Engineer: A glycine between two aspartates marks this site on NrdH-redoxin from Actinomycetota. Our binder is an antibody Fv.

Target: MEIKEVKVFTTPTCPFCVMAKDFLRTKGVDYVEKNVADDVDARQEMMELTGQAGVPVIFIDGDVVVGFNRTMLESLLTEN

Starting binder: VH: EVQLQQSGPELVKPGASVKMSCKASGYNFTNKLMHWVKQKPGQGLEWIGYILALVGNTKYNEKFKGKATLTSDKSSSTAYMELSSLTSEDSAVYYCARLARNNYWGQGTLVTVSA VL: DIVMTQSPATLSVTPGDRVSLSCRASQSISEYLHWYRQKSHESPRLLIKYATTLESGIPSRFSGSGSGSDFTLSINSVEPEDVGVYYCQNSHGLTYTFGSGTKLEIK

In silico complex, binder last:
């Protein structure tokens, strides 16, 4: 299963964001990090996806994970 | 097996509202975007909007703001679309679709607006 | 608003022909362009995702190319089952816009 578009919405002081990024890195998944504290466009995009301000938010090829949820991320990365 | 099962055809009068359903099975409904798409007879596809069932958040094509309302019920894995103030321009087939890496479409719901 | 323009509107071909269908975006959408085929009385079916990635179960005679604003779907040897309407679809920036479609007919 090819993964083509992964975005991780973060803030600098978010421990679960670090965990999410480390998880993706361990799985060999490339991602674009979007810092919602500093980037107004990134913050607006996250609000359009989830309607809420909590991080991390992970976008994977049209699917969304709110918060760091290892089981849900594993499932999405292994979907056929 | 993934399925998106849509509610049956609707024959409705101008000025009324209609609410149709899209029941998802075979995947985790709550963390996936559900899209809705309009197709008038003999014409192309038009994106209406999406809903993220996990949190209830929606985004609409500007053309459909005020016309379409998207909702969902996580417990039944069902997405809904309500169309208000119907006119003949709303006569179309309406699809629900998952437009992610795994791409699936419902069979469509035909809406006919006739006096 | 990103407008997706497809050409030609109708394409009539003989089985075995190599064909190319064009899709142009009114502004750059990077690689976030997808191709569908819709057969008569059916829901659309994804063929190509992210401009060039062939969807599982789609025959290898289909291929996609392009990036930015100019995209092409190619069928290197058209078969009778390929009759239908082909749509491109943008997903850049959480916007989802379909092209007007190209109808493929067999002579």
């Amino acid at each position: 299963m090819e993964i083509k578009e992964v975005k991780v919405f973060t803030t600098p002081t978010c421990p679960f964001c670090v965990m999410a990024k480390d998880f993706l890195r361990t799985k060999g998944v490339d991602y674009v990090e979007k810092n919602v504290a500093d980037d107004v466009d990134a913050r607006q995009e996250m609000m359009e996806l989830t309607g809420q301000a909590g991080v991390p938010v992970i976008f994977i090829d049209g699917d969304v994970v709110v918060g760091f949820n290892r089981t849900m991320l594993e499932s999405l990365l292994t979907e056929n | 097996e993934v399925q998106l099962q849509q509610s049956g055809p609707e024959l409705v009068k101008p000025g009324a509202s209609v609410k149709m359903s899209c029941k998802a099975s075979g995947y985790n409904f709550t963390n996936k975007l559900m899209h809705w798409v309009k197709q008038k007879p003999g014409q192309g596809l038009e994106w209406i909007g999406y809903i993220l069932a996990l949190v209830g958040n929606t985004k609409y094509n500007e053309k459909f703001k005020g016309k379409a309302t998207l909702t969902s019920d996580k417990s039944s894995s069902t997405a809904y679309m309500e169309l208000s103030s119907l006119t003949s321009e709303d006569s179309a087939v309406y699809y629900c679709a998952r437009l992610a890496r795994n791409n699936y479409w419902g069979q469509g719901t035909l809406v006919t607006v006739s006096a | 608003d990103i407008v997706m323009t497809q050409s030609p509107a109708t394409l009539s071909v003989t089985p075995g022909d190599r064909v190319s269908l064009s899709c142009r975006a009114s502004q750059s959408i990077s690689e976030y362009l997808h191709w569908y085929r819709q057969k008569s009385h059916e829901s659309p079916r994804l063929l190509i995702k992210y401009a060039t990635t062939l969807e599982s179960g789609i025959p290898s005679r289909f291929s996609g190319s392009g990036s930015g604003s100019d995209f092409t779907l190619s069928i290197n040897s058209v078969e009778p089952e390929d009759v239908g309407v082909y749509y491109c679809q943008n997903s850049h920036g959480l916007t989802y816009t379909f092209g007007s479609g190209t109808k493929l007919e067999i002579k």

Analyst: Structures and outcomes here are all computed, never measured. Numbering runs sequentially along each chain, and residues without a heavy-chain or light-chain label are the target's. Each variant builds on the incumbent, the best design so far, which stays unless beaten.

Engineer: Take heavy-chain K to T at position 32, L to K at 99 and N to L at 102, with light-chain E to R at 31. The old lysine touches D63, L76 and E79, the asparagine bonds to E79 and N80, and the others lack steady contacts. Is this a stronger partner?

Analyst: Yes, a stronger predicted partner, and the new incumbent. The pose shifts. In heavy-chain CDR-H1, T32 hydrogen-bonds to D63, while in CDR-H3, heavy-chain K99 forms salt bridges with D63 and E79. The new leucine loses contact and the arginine grazes I3. Matching the acidic patch may help, though no edit is isolated.

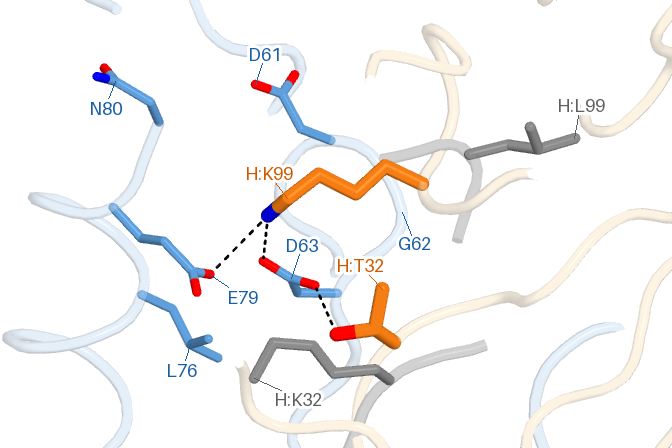
Heavy-chain K to T at 32 and L to K at 99 near D63 and E79, with old side chains gray, new ones orange and target residues blue. Dashes in these pictures mark polar contacts in a single prediction; only those that persist from model to model count as bonds in the text.

Engineer: With heavy-chain V replacing L at position 54, a CDR-H2 residue that brushes V64 and V66, would binding strengthen?

Analyst: Yes, it is predicted to strengthen, making this the incumbent. Valine only grazes V66, but heavy-chain L52 regains T50 and heavy-chain N57 regains a backbone bond to L49. Perhaps the loop settles better.

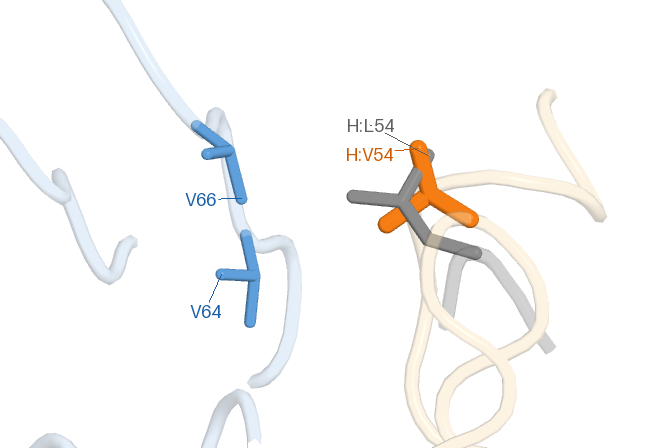
Heavy-chain L to V at 54, with V64 and V66.

Engineer: Categorise heavy-chain Y to N at position 27 and V to Y at 54, with light-chain T to K at 53 and L to I at 94. The first two graze E79 and V66; the threonine meets I3, and the leucine E45, E48 and L49.

Analyst: Strongly affinity-reducing, by prediction. Tyrosine rests on V66, but the asparagine and lysine find nothing steady, and isoleucine loses L49. Thinner packing may be responsible.

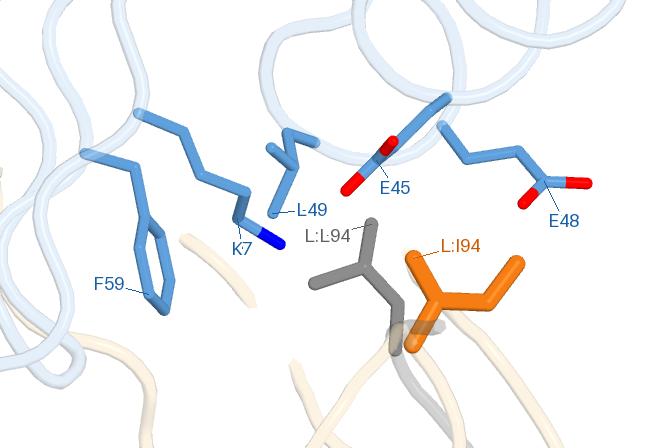
Light-chain L to I at 94, with E45, E48 and L49.

Engineer: Do heavy-chain A to S at position 100 and R to P at 101, with light-chain T to S at 95, make a stronger partner? Alanine bonds to D61's backbone, arginine pairs with D61 but sits near K4, and threonine has no steady contact.

Analyst: Yes, a stronger one in prediction, and it becomes the incumbent. Heavy-chain S100 keeps the backbone bond; the other two make no lasting contact. Relieving repulsion from K4 or stiffening CDR-H3 might outweigh the lost salt bridges, including heavy-chain K99's with E79.

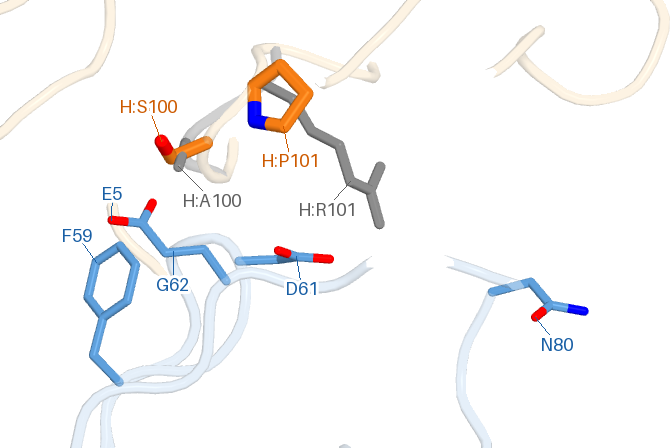
Heavy-chain A to S at 100 and R to P at 101, near D61 and G62.

Engineer: Would binding strengthen with heavy-chain V to A at position 55, K to L at 99 and S to A at 100, plus light-chain H to D at 92? Valine touches T50, lysine D61 and D63, serine D61, and histidine nothing steady.

Analyst: No, it is predicted to weaken greatly. The T50 contact survives, but both CDR-H3 positions disengage and aspartate finds no partner. Losing a positive charge beside two target aspartates is a plausible cause.

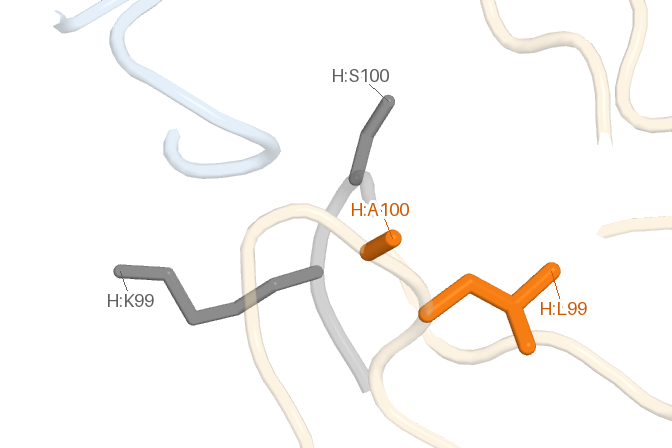
Heavy-chain K to L at 99 and S to A at 100, with the old binder overlaid on the new pose and no target residue near enough to draw.

Engineer: Categorise heavy-chain L to F at position 33 and L to V at 52, with light-chain Y to N at 50. The first leucine touches L49 and G62, the second T50 and V64; tyrosine covers I3, E5 and D61, hydrogen-bonding to D61.

Analyst: Sharply affinity-reducing in the model. Phenylalanine reaches more of the target, but valine loses T50 and asparagine holds only I3's backbone. Those losses may outweigh the added packing.

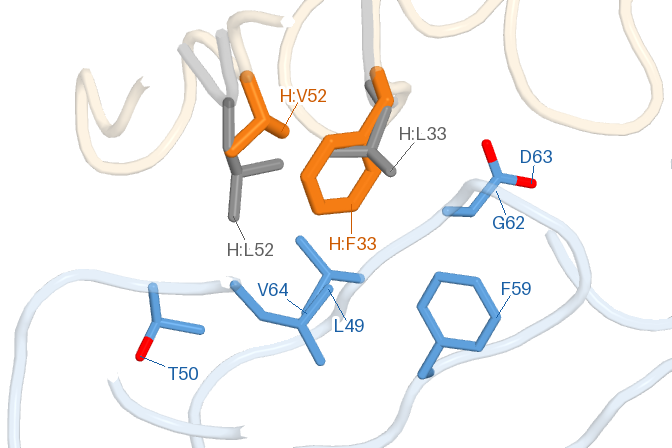
Heavy-chain L to F at 33 and L to V at 52, with L49, T50, G62 and V64.

Engineer: Do heavy-chain L to N at position 52 and S to N at 100, with light-chain Y to I at 50, make a stronger partner? These hold T50 and V64, D61's backbone, and I3, E5 and D61, respectively.

Analyst: No, a far weaker predicted partner. Heavy-chain N52 trades packing for a bond to L49's backbone, and heavy-chain N100 loses its backbone bond. Isoleucine meets K4 and E5 but has no hydroxyl for D61. Losing two bonds to D61 probably contributes.

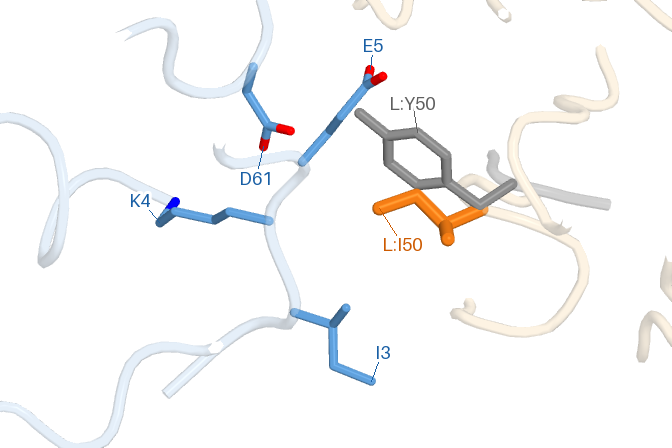
Light-chain Y to I at 50, with I3, K4, E5 and D61.

Engineer: Would binding strengthen with heavy-chain V to I at position 54, plus light-chain R to V at 31 and G to A at 93? They only skim V66, I3 and E45, respectively.

Analyst: No, predicted binding stays about the same, so the incumbent remains. Isoleucine skims V66, alanine skims E45 and E48, and valine loses I3. These peripheral contacts seem to matter little.

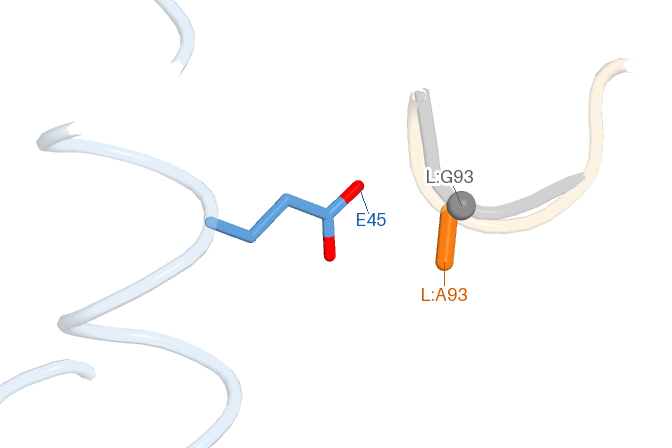
Light-chain G to A at 93, with E45.

Engineer: Categorise heavy-chain T to K at position 32, L to I at 52 and K to L at 99. Threonine and lysine both hold D63, while leucine spans T50 and V64.

Analyst: Predicted to be heavily affinity-reducing. Heavy-chain K32 pairs with D63 and E79, but isoleucine loses T50, the new leucine hardly engages, and heavy-chain N31 loses a bond to V64. Moving the charge apparently cannot cover these losses.

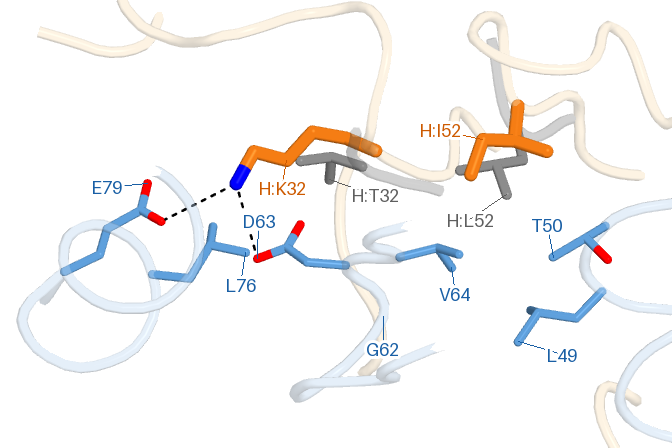
Heavy-chain T to K at 32 and L to I at 52, with T50, D63, V64 and E79.

Engineer: Does heavy-chain L to F at position 52 alone, where leucine lies against T50 and V64, make a stronger partner?

Analyst: No, a much weaker one in prediction. The ring keeps both contacts and adds V66, while heavy-chain N57 stops packing against L49. Contacts hardly explain the drop. Since smaller and branched replacements also appear in losing variants, leucine's particular shape may matter.

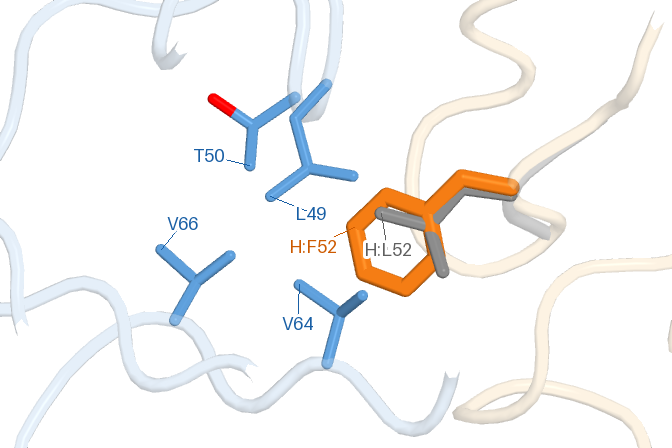
Heavy-chain L to F at 52, with T50, V64 and V66.

Engineer: Would binding strengthen with heavy-chain L to I at position 33, V to L at 55 and K to R at 59? Leucine touches L49 and G62, valine T50, and lysine pairs with E48.

Analyst: No, it is expected to weaken. Isoleucine swaps L49 for V64, while the others keep their partners. Heavy-chain Y50 loses its bond to E48's backbone and heavy-chain N57 packs less, suggesting a looser hold on that helix.

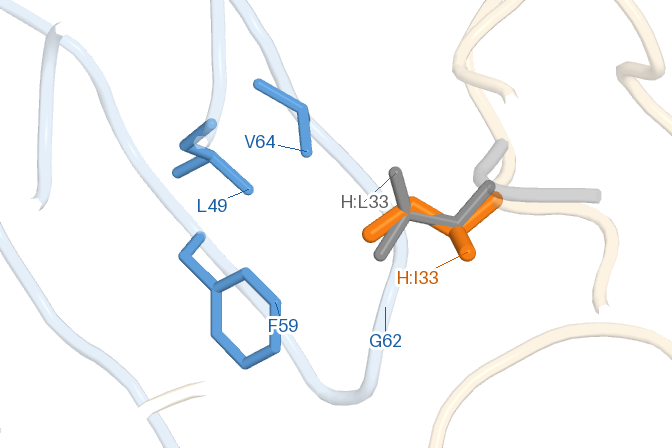
Heavy-chain L to I at 33, with L49, G62 and V64.

Engineer: Categorise heavy-chain K to V at position 59, with light-chain R to I at 31 and L to I at 94. Lysine pairs with E48, arginine brushes I3, and leucine rests on E45 and L49.

Analyst: Affinity-reducing, as modelled. Light-chain I31 still brushes I3, while the other two touch only E48. Giving up both the salt bridge and the L49 packing likely hurts.

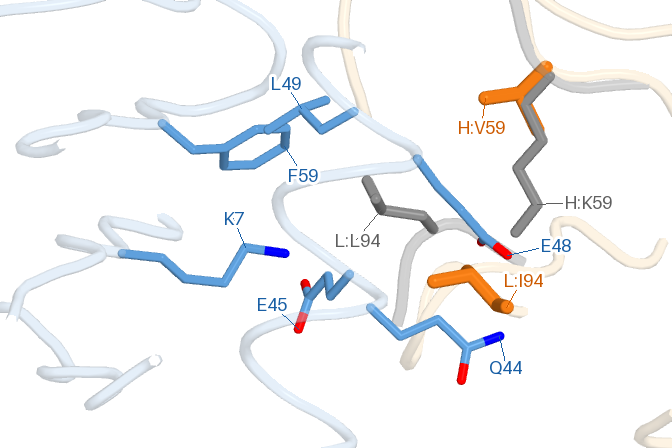
Light-chain L to I at 94 and heavy-chain K to V at 59, with E45, E48 and L49.

Engineer: Do heavy-chain T to K at position 32, A to P at 53 and K to L at 99, with light-chain S to T at 95, make a stronger partner? Threonine and lysine hold D63; the others have no steady contact.

Analyst: No, a far weaker predicted partner. Only the new lysine engages, pairing with D63 and E79, and heavy-chain N31 again loses a bond to V64. Heavy-chain L52 is intact this time, which casts suspicion on the two reversions around D63.

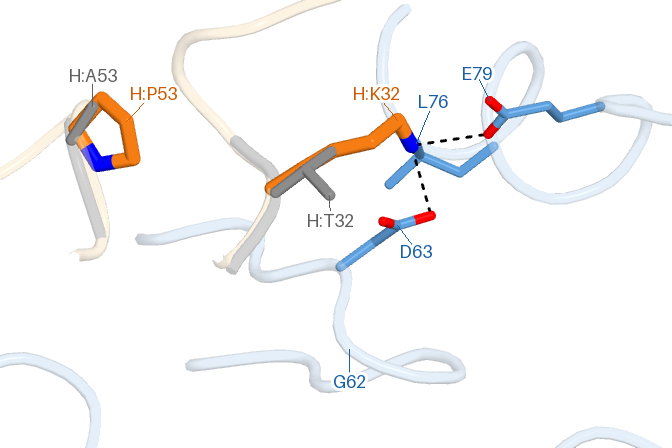
Heavy-chain T to K at 32 and A to P at 53, with D63 and E79.

Engineer: Would binding strengthen with light-chain Y to F at position 32, where the CDR-L1 tyrosine leans on E5?

Analyst: No, computed binding is about level, and the incumbent stays. Phenylalanine leans on E5 too, so the hydroxyl appears dispensable.

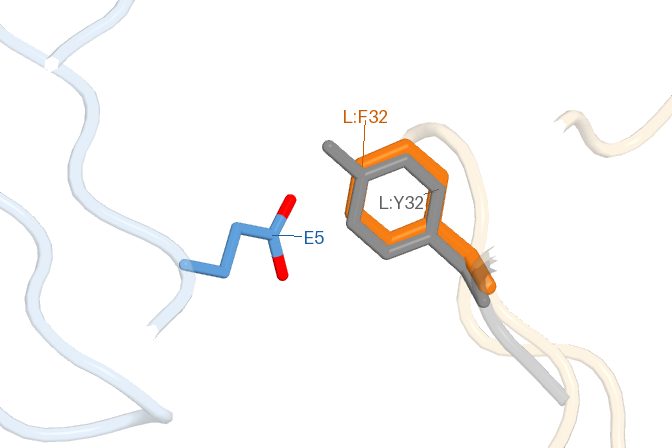
Light-chain Y to F at 32, with E5.

Engineer: Categorise heavy-chain V to A at position 55 and S to A at 100, with light-chain L to F at 94. They contact T50, D61's backbone, and E45 and L49, respectively.

Analyst: Strongly affinity-reducing in prediction. Those contacts persist, and the ring adds K7, F9 and F59. Heavy-chain N57 shifts a backbone bond from L49 to M47. Crowding is possible, but the contacts leave the cause unclear.

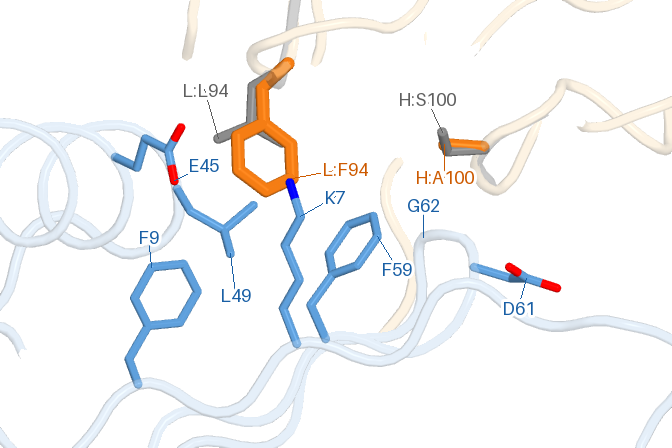
Light-chain L to F at 94 and heavy-chain S to A at 100, with L49, F59 and D61.

Engineer: Does heavy-chain V to R at position 54, where valine grazes V66, make a stronger partner?

Analyst: No, a weaker predicted one. Arginine packs against V66, but heavy-chain N57 loses L49 and heavy-chain N31 loses a bond to V64. A long side chain here may unsettle its neighbours.

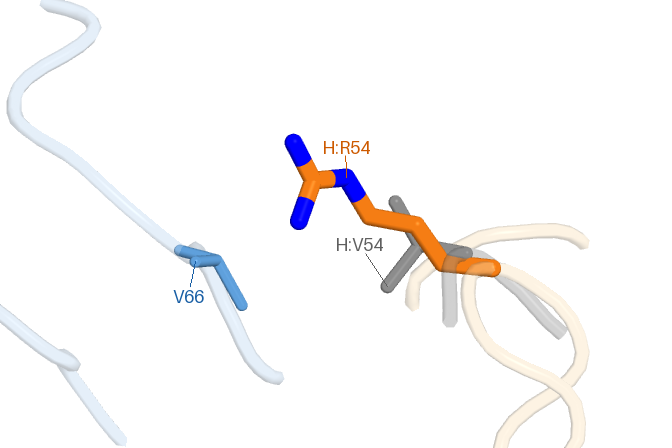
Heavy-chain V to R at 54, with V66.

Engineer: Would binding strengthen with heavy-chain N to V at position 28, N to M at 31 and N to T at 57, plus light-chain Y to R at 32? The first asparagine brushes M72, the second touches M72 and bonds to V64, and the third bonds to the E48 and L49 backbones. Tyrosine meets E5.

Analyst: No, it is predicted to weaken. Arginine pairs with E5 and the M72 contacts persist, but methionine drops one V64 bond and threonine loses E48 and G51. The asparagine amides seem better suited to exposed backbone.

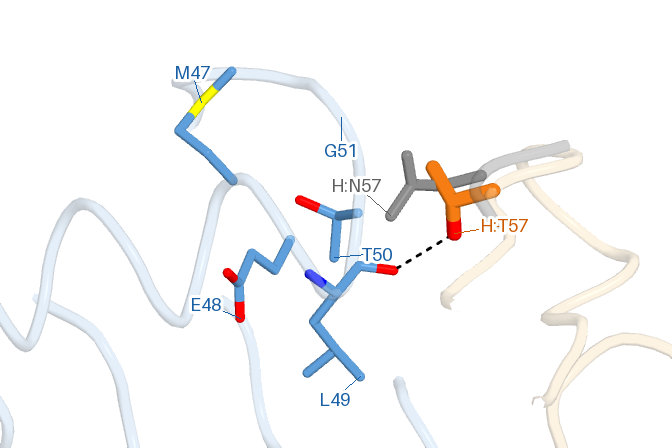
Heavy-chain N to T at 57, with E48, L49, T50 and G51.

Engineer: Which design is best overall?

Analyst: The incumbent from the fourth variant, predicted to bind far better than the start. It carries heavy-chain T32, V54, K99, S100, P101 and L102, with light-chain R31 and S95.

Final binder: VH: EVQLQQSGPELVKPGASVKMSCKASGYNFTNTLMHWVKQKPGQGLEWIGYILAVVGNTKYNEKFKGKATLTSDKSSSTAYMELSSLTSEDSAVYYCARKSPLNYWGQGTLVTVSA VL: DIVMTQSPATLSVTPGDRVSLSCRASQSISRYLHWYRQKSHESPRLLIKYATTLESGIPSRFSGSGSGSDFTLSINSVEPEDVGVYYCQNSHGLSYTFGSGTKLEIK

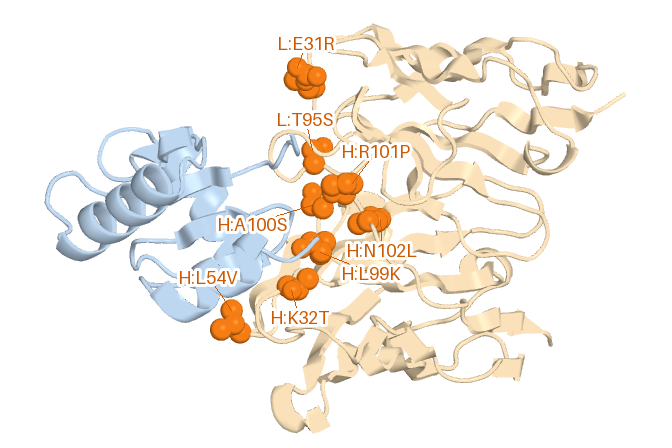
The whole final complex, target pale blue and binder pale orange, with side chains changed from the start as orange spheres.

Engineer: What does this target want?

Analyst: The predictions favor heavy-chain T32 and K99 at D63, light-chain Y50 and the heavy-chain S100 backbone at D61, and heavy-chain K59 at E48. They favor heavy-chain N31 and N57 for bonding to backbone, and leucines at heavy-chain 33 and 52 and light-chain 94 for packing around L49, T50 and V64. Heavy-chain 54 suits valine or isoleucine, and light-chain 32 takes tyrosine or phenylalanine.

They disfavor removing the heavy-chain lysines at 59 and 99, or enlarging side chains merely to add contact. Most of these preferences come from combined edits; the clearest single warnings are heavy-chain F52 and R54.